User: Which surface does this 73-residue minibinder cover on the DUF5615 domain-containing protein from Planctomycetes bacterium RBG_16_59_8?

Target: MKVKYLLDEQISPGVAEILARSGIDTIAVARSPYAGFDDRSLLSAAVAEGRLLVTYNIDDFTQLFGDCLKEGRPMAGIVFVDVRTIPTSDIRGLAGSLRTLAEKVARGETNPSYGVFLTKKT

Starting binder: MSKPIEEMSYNELIEEVNKREAEFFMKFPEEVDLGMKYFKAKAKVIKSYTPEEDEKYKKKLRKILRKLLELLQ

The predicted pose of the binder on its target:
Amino acid sequence: MKVKYLLDEQISPGVAEILARSGIDTIAVARSPYAGFDDRSLLSAAVAEGRLLVTYNIDDFTQLFGDCLKEGRPMAGIVFVDVRTIPTSDIRGLAGSLRTLAEKVARGETNPSYGVFLTKKT
Amino acid sequence: MSKPIEEMSYNELIEEVNKREAEFFMKFPEEVDLGMKYFKAKAKVIKSYTPEEDEKYKKKLRKILRKLLELLQ
């Protein structure tokens, strides 16, 4: 499976730029027609495009994720990031960890469809 | 699994819990509430983690992981 990302609005477009240079199809919400979408609409857009939604808003998206599972809807998946693991200012760290996640998914080592918490990789 | 649970680092435990939660949701789609109970417990650990209390939080993750493995039998 070849991973594509949708980066929640608070994530710098610089992350998308780095990932694109690595050949990973990534949209930053802040520089897209999705800017200003509420959380449910954004998750629906991610599903429709086959993208993993990347977010630091753990509480709101955990609730929405659980609701979507109960509804039996197809999920492209959510990548949860905690600020203590990767600060929002660490553009290179986030891009690197997302690249590592994409590689693990491609190797069949990780199933991203049911939500994953991102770990920082070297 | 390539390593005993007791030997896993904090990050390795998170990744293993992620893996087993995905397996649980896939195998038992009607048990969403139960799966989300463990998912939220993991999220609480991650949001509270400090390196100074590493072993405390690893113990919490090991408990979650063991319960998931029991459910997947």
């Amino acid at each position: 499976m070849k991973v594509k990302y949708l980066l929640d609005e608070q994530i710098s477009p610089g992350v998308a730029e780095i990932l694109a240079r690595s050949g990973i199809d990534t949209i930053a919400v802040a520089r897209s027609p999705y800017a200003g979408f509420d959380d449910r609409s954004l998750l629906s857009a991610a599903v429709a495009e086959g993208r993993l939604l990347v977010t630091y808003n753990i509480d709101d998206f955990t609730q929405l994720f659980g609701d979507c599972l109960k509804e039996g809807r197809p999920m492209a998946g959510i990548v949860f990031v905690d600020v203590r693991t990767i600060p929002t200012s660490d553009i290179r760290g986030l891009a690197g960890s997302l690249r590592t996640l994409a590689e693990k998914v491609a190797r069949g080592e990780t199933n991203p469809s049911y939500g994953v918490f991102l770990t920082k990789k070297t | 699994m390539s390593k005993p649970i007791e030997e896993m680092s904090y990050n390795e435990l998170i990744e293993e819990v992620n893996k087993r939660e995905a397996e649980f949701f896939m195998k038992f789609p009607e048990e969403v509430d139960l799966g989300m109970k463990y998912f939220k417990a993991k999220a609480k650990v991650i949001k509270s983690y400090t390196p100074e209390e590493d072993e405390k939080y690893k113990k919490k993750l090991r408990k979650i992981l063991r319960k998931l493995l029991e459910l997947l039998q």

Model: Two binder helices cover a hydrophobic patch formed by the target's Phe65, Leu69, Phe80, Tyr114 and Phe117, bordered by its charged Asp59, Lys70 and Lys104. None of these binders has been made or assayed, so all structures and binding effects are predictions.

User: The binder's Phe25 touches target Phe65, Leu69 and Tyr114, its Asp33 pairs with target Lys70, and its Phe39 nestles among target Thr62, Phe65, Phe80, Gly115 and Phe117. Is the F25V, D33I, F39M mutant a stronger binder?

Model: No, it is predicted to be far weaker, with no reliable placement on the target. Removing two rings and a salt bridge probably strips away too much, though the mutations can't be judged separately.

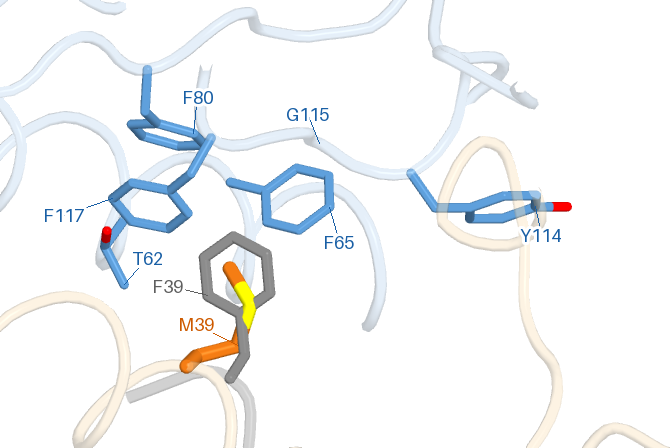
F39M is overlaid on the earlier pose near target Phe65, Phe80 and Phe117, with the old side chain gray, the new one orange and target residues blue. In every panel, a dashed line is a polar contact in that particular model; the text counts only contacts that most of the models share.

User: What happens to binding with F39D alone, at that same aromatic cluster?

Model: It likely drops sharply, and no convincing bound arrangement emerges. Burying a carboxylate among the target's phenylalanines is presumably costly, as is losing the ring.

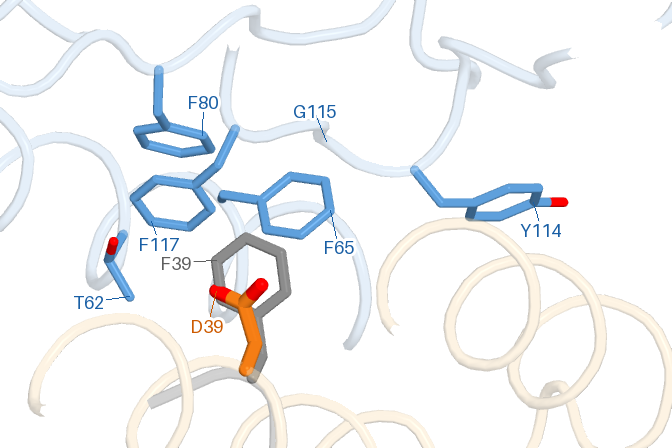
F39D is overlaid on the earlier pose beside target Phe65, Phe80 and Phe117.

User: Does the binder do better with F25I, replacing the ring against target Phe65, Leu69 and Tyr114?

Model: No, predicted binding is far worse. Isoleucine keeps target Leu69 and Tyr114 but loses Phe65, suggesting that reach and shape matter beyond hydrophobicity.

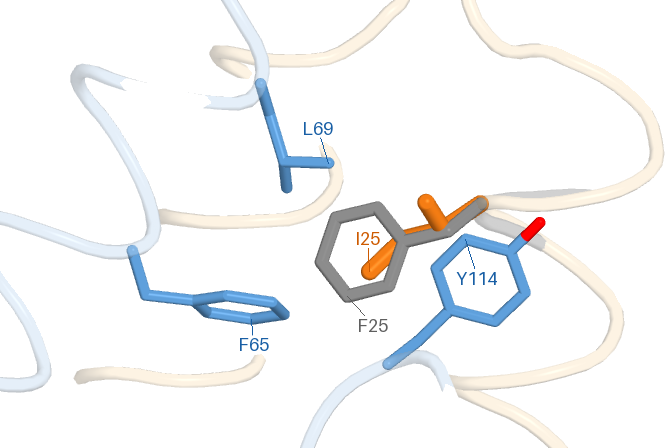
F25I is shown with target Phe65, Leu69 and Tyr114.

User: The binder's terminal Gln73 makes no lasting target contact. Does Q73S leave binding intact?

Model: Yes, essentially untouched in the prediction, probably because serine doesn't engage the target either. The starting design remains the baseline.

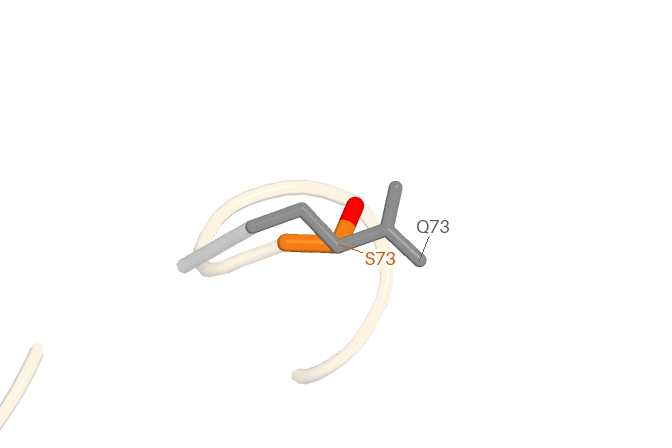
Q73S is shown with no target residue nearby.

User: Binder Ile14 rests on target Thr119, binder Lys40 rests on target Thr62, and binder Glu53 lies in a loop off the interface. Is the I14V, K40R, E53N mutant likely to gain or lose affinity?

Model: Likely to gain, and it becomes the baseline. The binder's Val14 keeps target Thr119, against which binder Glu15 now also packs. Binder Arg40 keeps target Thr62 and adds a hydrogen bond to target Gln63, while binder Asn53 stays clear. That bond may help, but no mutation is isolated.

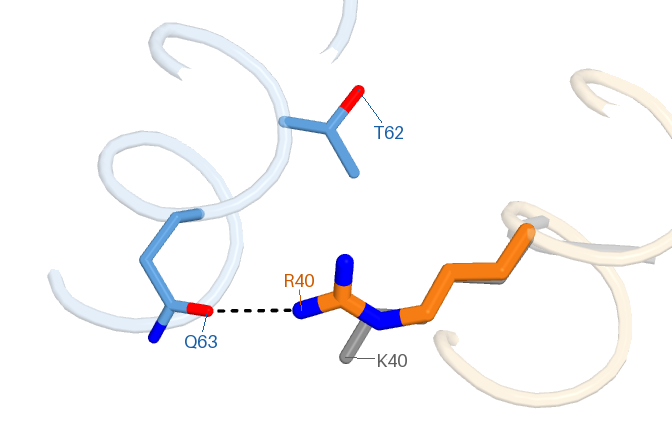
K40R is shown with target Thr62 and Gln63.

User: What would you anticipate from F25Y, R40E and I46T? They change that arginine, the ring against target Phe65, and an isoleucine touching target Asp82 and Phe117.

Model: A steep predicted decline. With no dependable pose, contacts can't explain it, though all three mutations change interface chemistry.

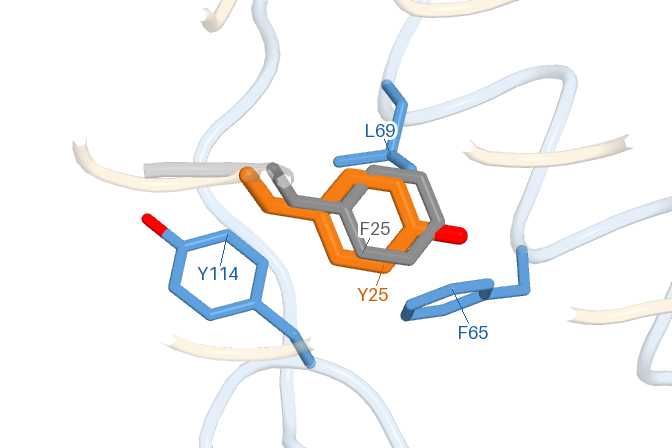
F25Y is shown with target Phe65, Leu69 and Tyr114.

User: Binder Lys42, like Phe39, touches target Phe117. Binder Lys47 lies against target Ile58, pairs with Asp59 and makes a backbone hydrogen bond to Arg84. Is the F39Y, K42R, K47P mutant stronger?

Model: No, it is modelled as much weaker. The tyrosine keeps most of the ring's contacts and the new arginine still meets target Phe117, but proline only grazes the target, losing the salt bridge and hydrogen bond. Binder Arg40 also loses its bond to target Gln63. Proline may distort the second helix, and the tyrosine hydroxyl may be hard to bury.

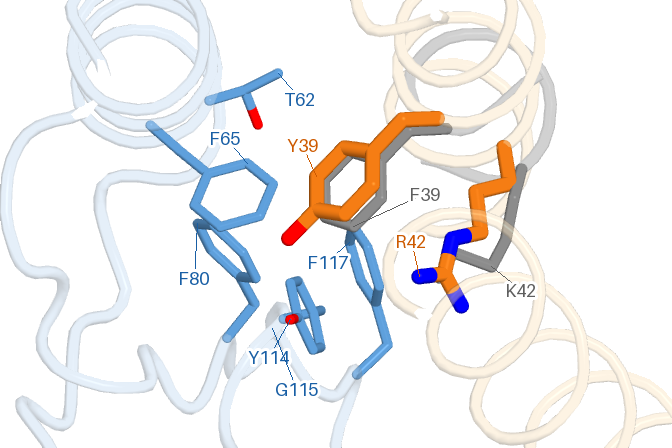
F39Y and K42R are shown with target Thr62, Phe65, Phe80 and Phe117.

User: What happens with V17I, E31K and K59E, at binder positions that don't consistently touch the target?

Model: Binding likely goes up, and this mutant becomes the baseline. The new residues also stay off the target, so contacts don't explain the gain.

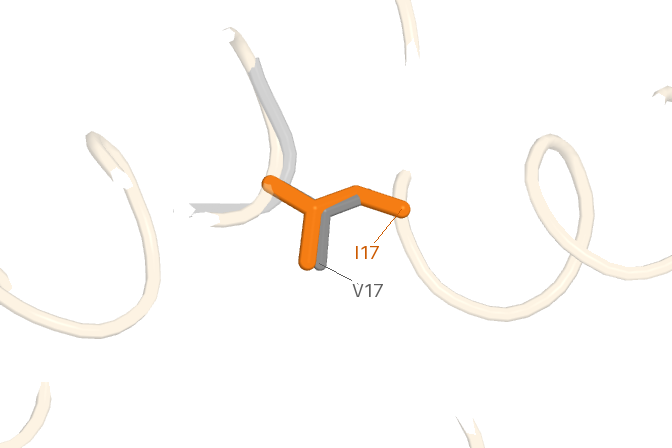
V17I is shown with no target residue close enough to draw.

User: Does the binder do better with K42T, shortening the side chain beside target Phe117?

Model: Yes, predicted binding is better, and K42T joins the baseline. Threonine still touches target Phe117, and binder Phe39 regains a contact with target Gly115 seen in the starting design. A smaller neighbor may let that ring settle more snugly.

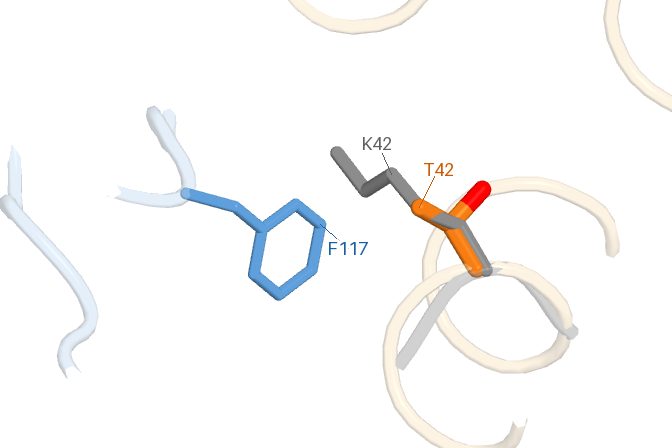
K42T is shown beside target Phe117.

User: Binder Glu15 pairs with target Lys104 and hydrogen-bonds to Thr119. Does E15S leave binding intact when combined with R40K and K47L, which replace the partners of target Gln63 and Asp59?

Model: No, it is expected to impair binding severely. Serine loses hold of the target, lysine keeps only target Thr62, and leucine retains target Ile58 and the backbone bond to Arg84. Losing two salt bridges and two hydrogen bonds together is the probable cause.

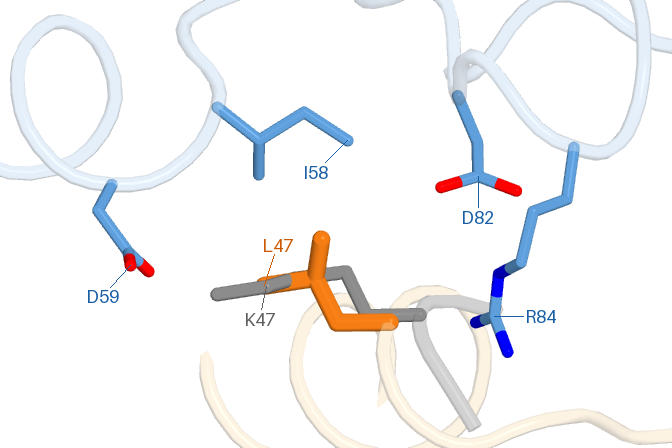
K47L is shown with target Ile58, Asp59, Asp82 and Arg84.

User: Is K47W alone likely to gain or lose affinity, given the lysine's contacts with target Ile58, Asp59 and Arg84?

Model: Likely to lose. Only the backbone bond to target Arg84 survives. Lysine seems to suit this edge because it offers both a slender chain for packing and a positive tip for pairing.

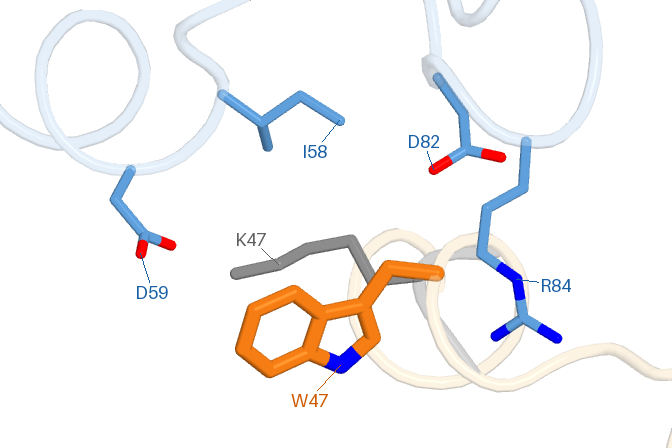
K47W is shown with target Ile58, Asp59, Asp82 and Arg84.

User: Binder Ala22 sits against target Asn111 and Tyr114. What would you anticipate from A22R with E15R and F25Y, which alter the partners of target Lys104 and Phe65?

Model: A large decline in computed binding. Binder Arg22 adds a hydrogen bond to the backbone of target Asn111, but binder Arg15, while still bonded to target Thr119, puts positive charge near Lys104. Binder Tyr25 loses target Tyr114, and contacts with target Lys120 and Ile58 disappear elsewhere. Charge repulsion and poorer ring packing may both contribute.

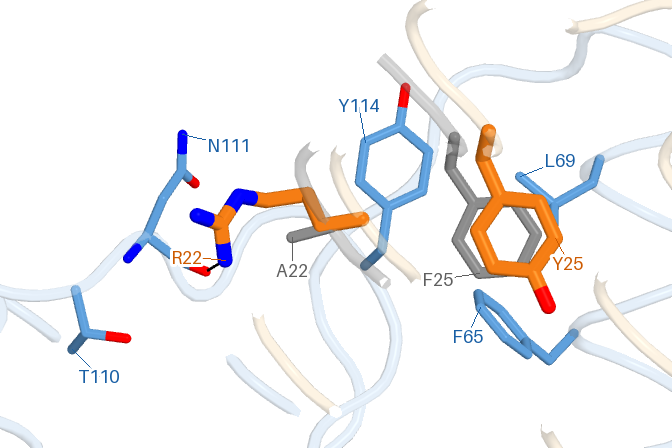
F25Y and A22R are shown with target Phe65, Leu69, Asn111 and Tyr114.

User: Binder Ala43 touches target Phe117. Is the A43K mutant stronger?

Model: No, it is predicted to bind about as well, so the baseline stands. The lysine keeps target Phe117, reaches Ile58 and Thr62, and pairs with Asp59. However, binder Met36 and Arg40 lose target Thr62, and binder Lys47 loses target Ile58, so the changes seem to cancel.

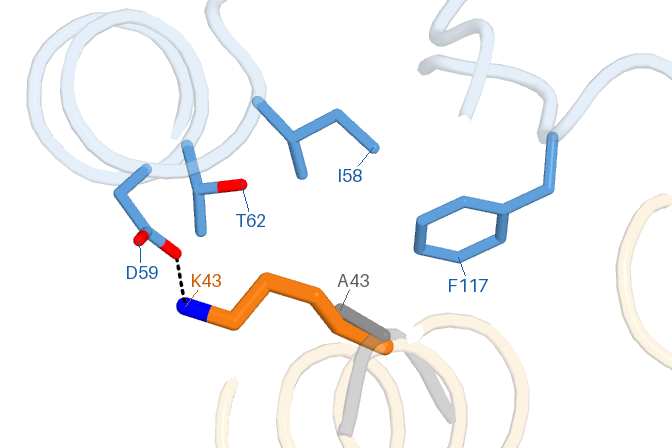
A43K is shown with target Ile58, Asp59, Thr62 and Phe117.

User: Binder Asn18 lies against target Val116 and Phe117, bonding to the latter's backbone, and binder Tyr49 just brushes target Arg84. What happens with N18E and Y49H plus F25I, at the ring beside target Phe65?

Model: Binding likely goes down. Glutamate and histidine preserve the old contacts, but isoleucine holds only target Tyr114. The binder's Asn11 and Val14 also rearrange their contacts around target Thr119. The lost ring is a plausible cause, given the result for F25I alone.

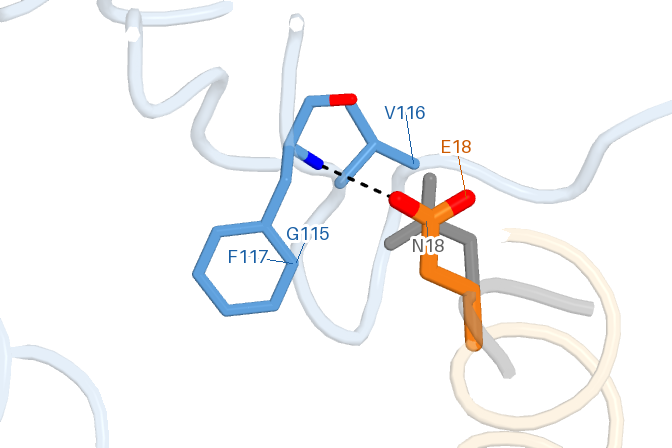
N18E is shown with target Gly115, Val116 and Phe117.

User: Does the binder do better with E15I, A22S and I46E? The old residues meet target Lys104 and Thr119, Asn111 and Tyr114, and Asp82 and Phe117, respectively.

Model: No, modelled binding is far worse. Isoleucine only skims the glutamate's partners, serine bonds to target Asn111 but loses Tyr114, and the new glutamate keeps only target Phe117. Binder Val14 gains target Phe117, while binder Arg40 loses its bond to target Gln63. The missing salt bridge and an acid near target Asp82 may both hurt.

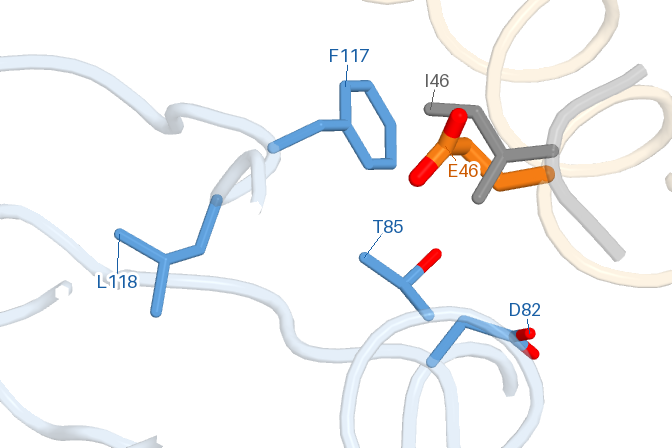
I46E is shown with target Asp82, Thr85, Phe117 and Leu118.

User: Binder Met26 leans on target Tyr114. Does M26F leave binding intact?

Model: Yes, predicted binding is essentially unchanged. The ring meets the same tyrosine and apparently adds little, so the baseline keeps methionine.

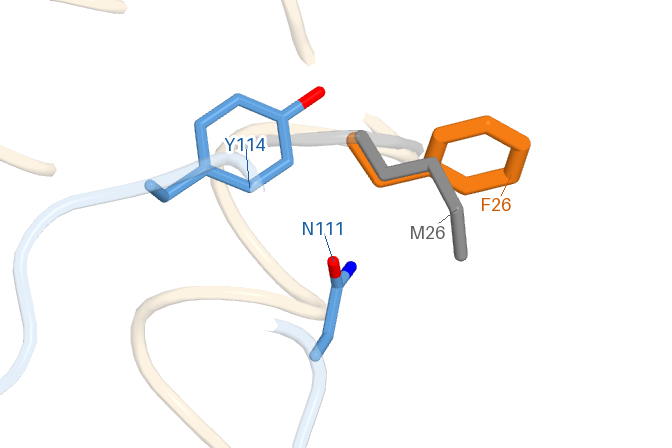
M26F is shown with target Asn111 and Tyr114.

User: Which design is best overall?

Model: The one carrying I14V, V17I, E31K, K40R, K42T, E53N and K59E. It is predicted to bind far better than the start, with a confidently modelled interface.

Final binder: MSKPIEEMSYNELVEEINKREAEFFMKFPEKVDLGMKYFRATAKVIKSYTPENDEKYKEKLRKILRKLLELLQ

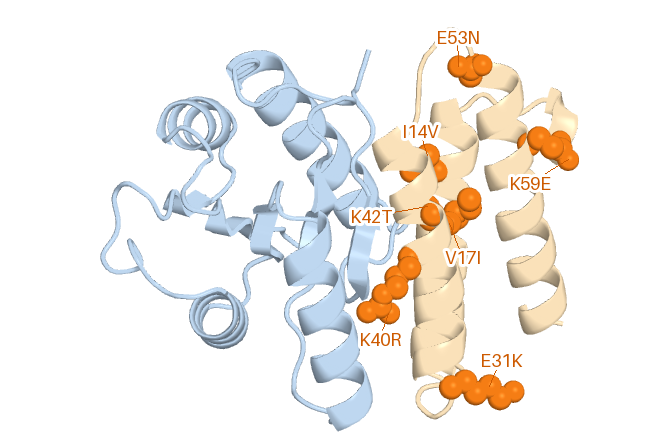
The final complex shows the target in pale blue and the binder in pale orange, with side chains changed from the start as orange spheres.

User: What does this target want from a binder?

Model: The predictions favor phenylalanine at binder positions 25 and 39, against the hydrophobic patch around target Phe65. At the rim, they favor the binder's Lys47 opposite target Asp59, and its compact Thr42 over lysine beside target Phe117.

With less certainty, because these positions change only in combinations, they favor acids at binder positions 15 and 33 facing target Lys104 and Lys70, arginine at 40 reaching target Gln63, alanine at 22 and isoleucine at 46. Binder positions 26, 43 and 73 each tolerate the one replacement tried.

They argue against shrinking either phenylalanine or making it polar, putting proline in the second helix, giving up the rim's salt bridges, or placing like charges face to face.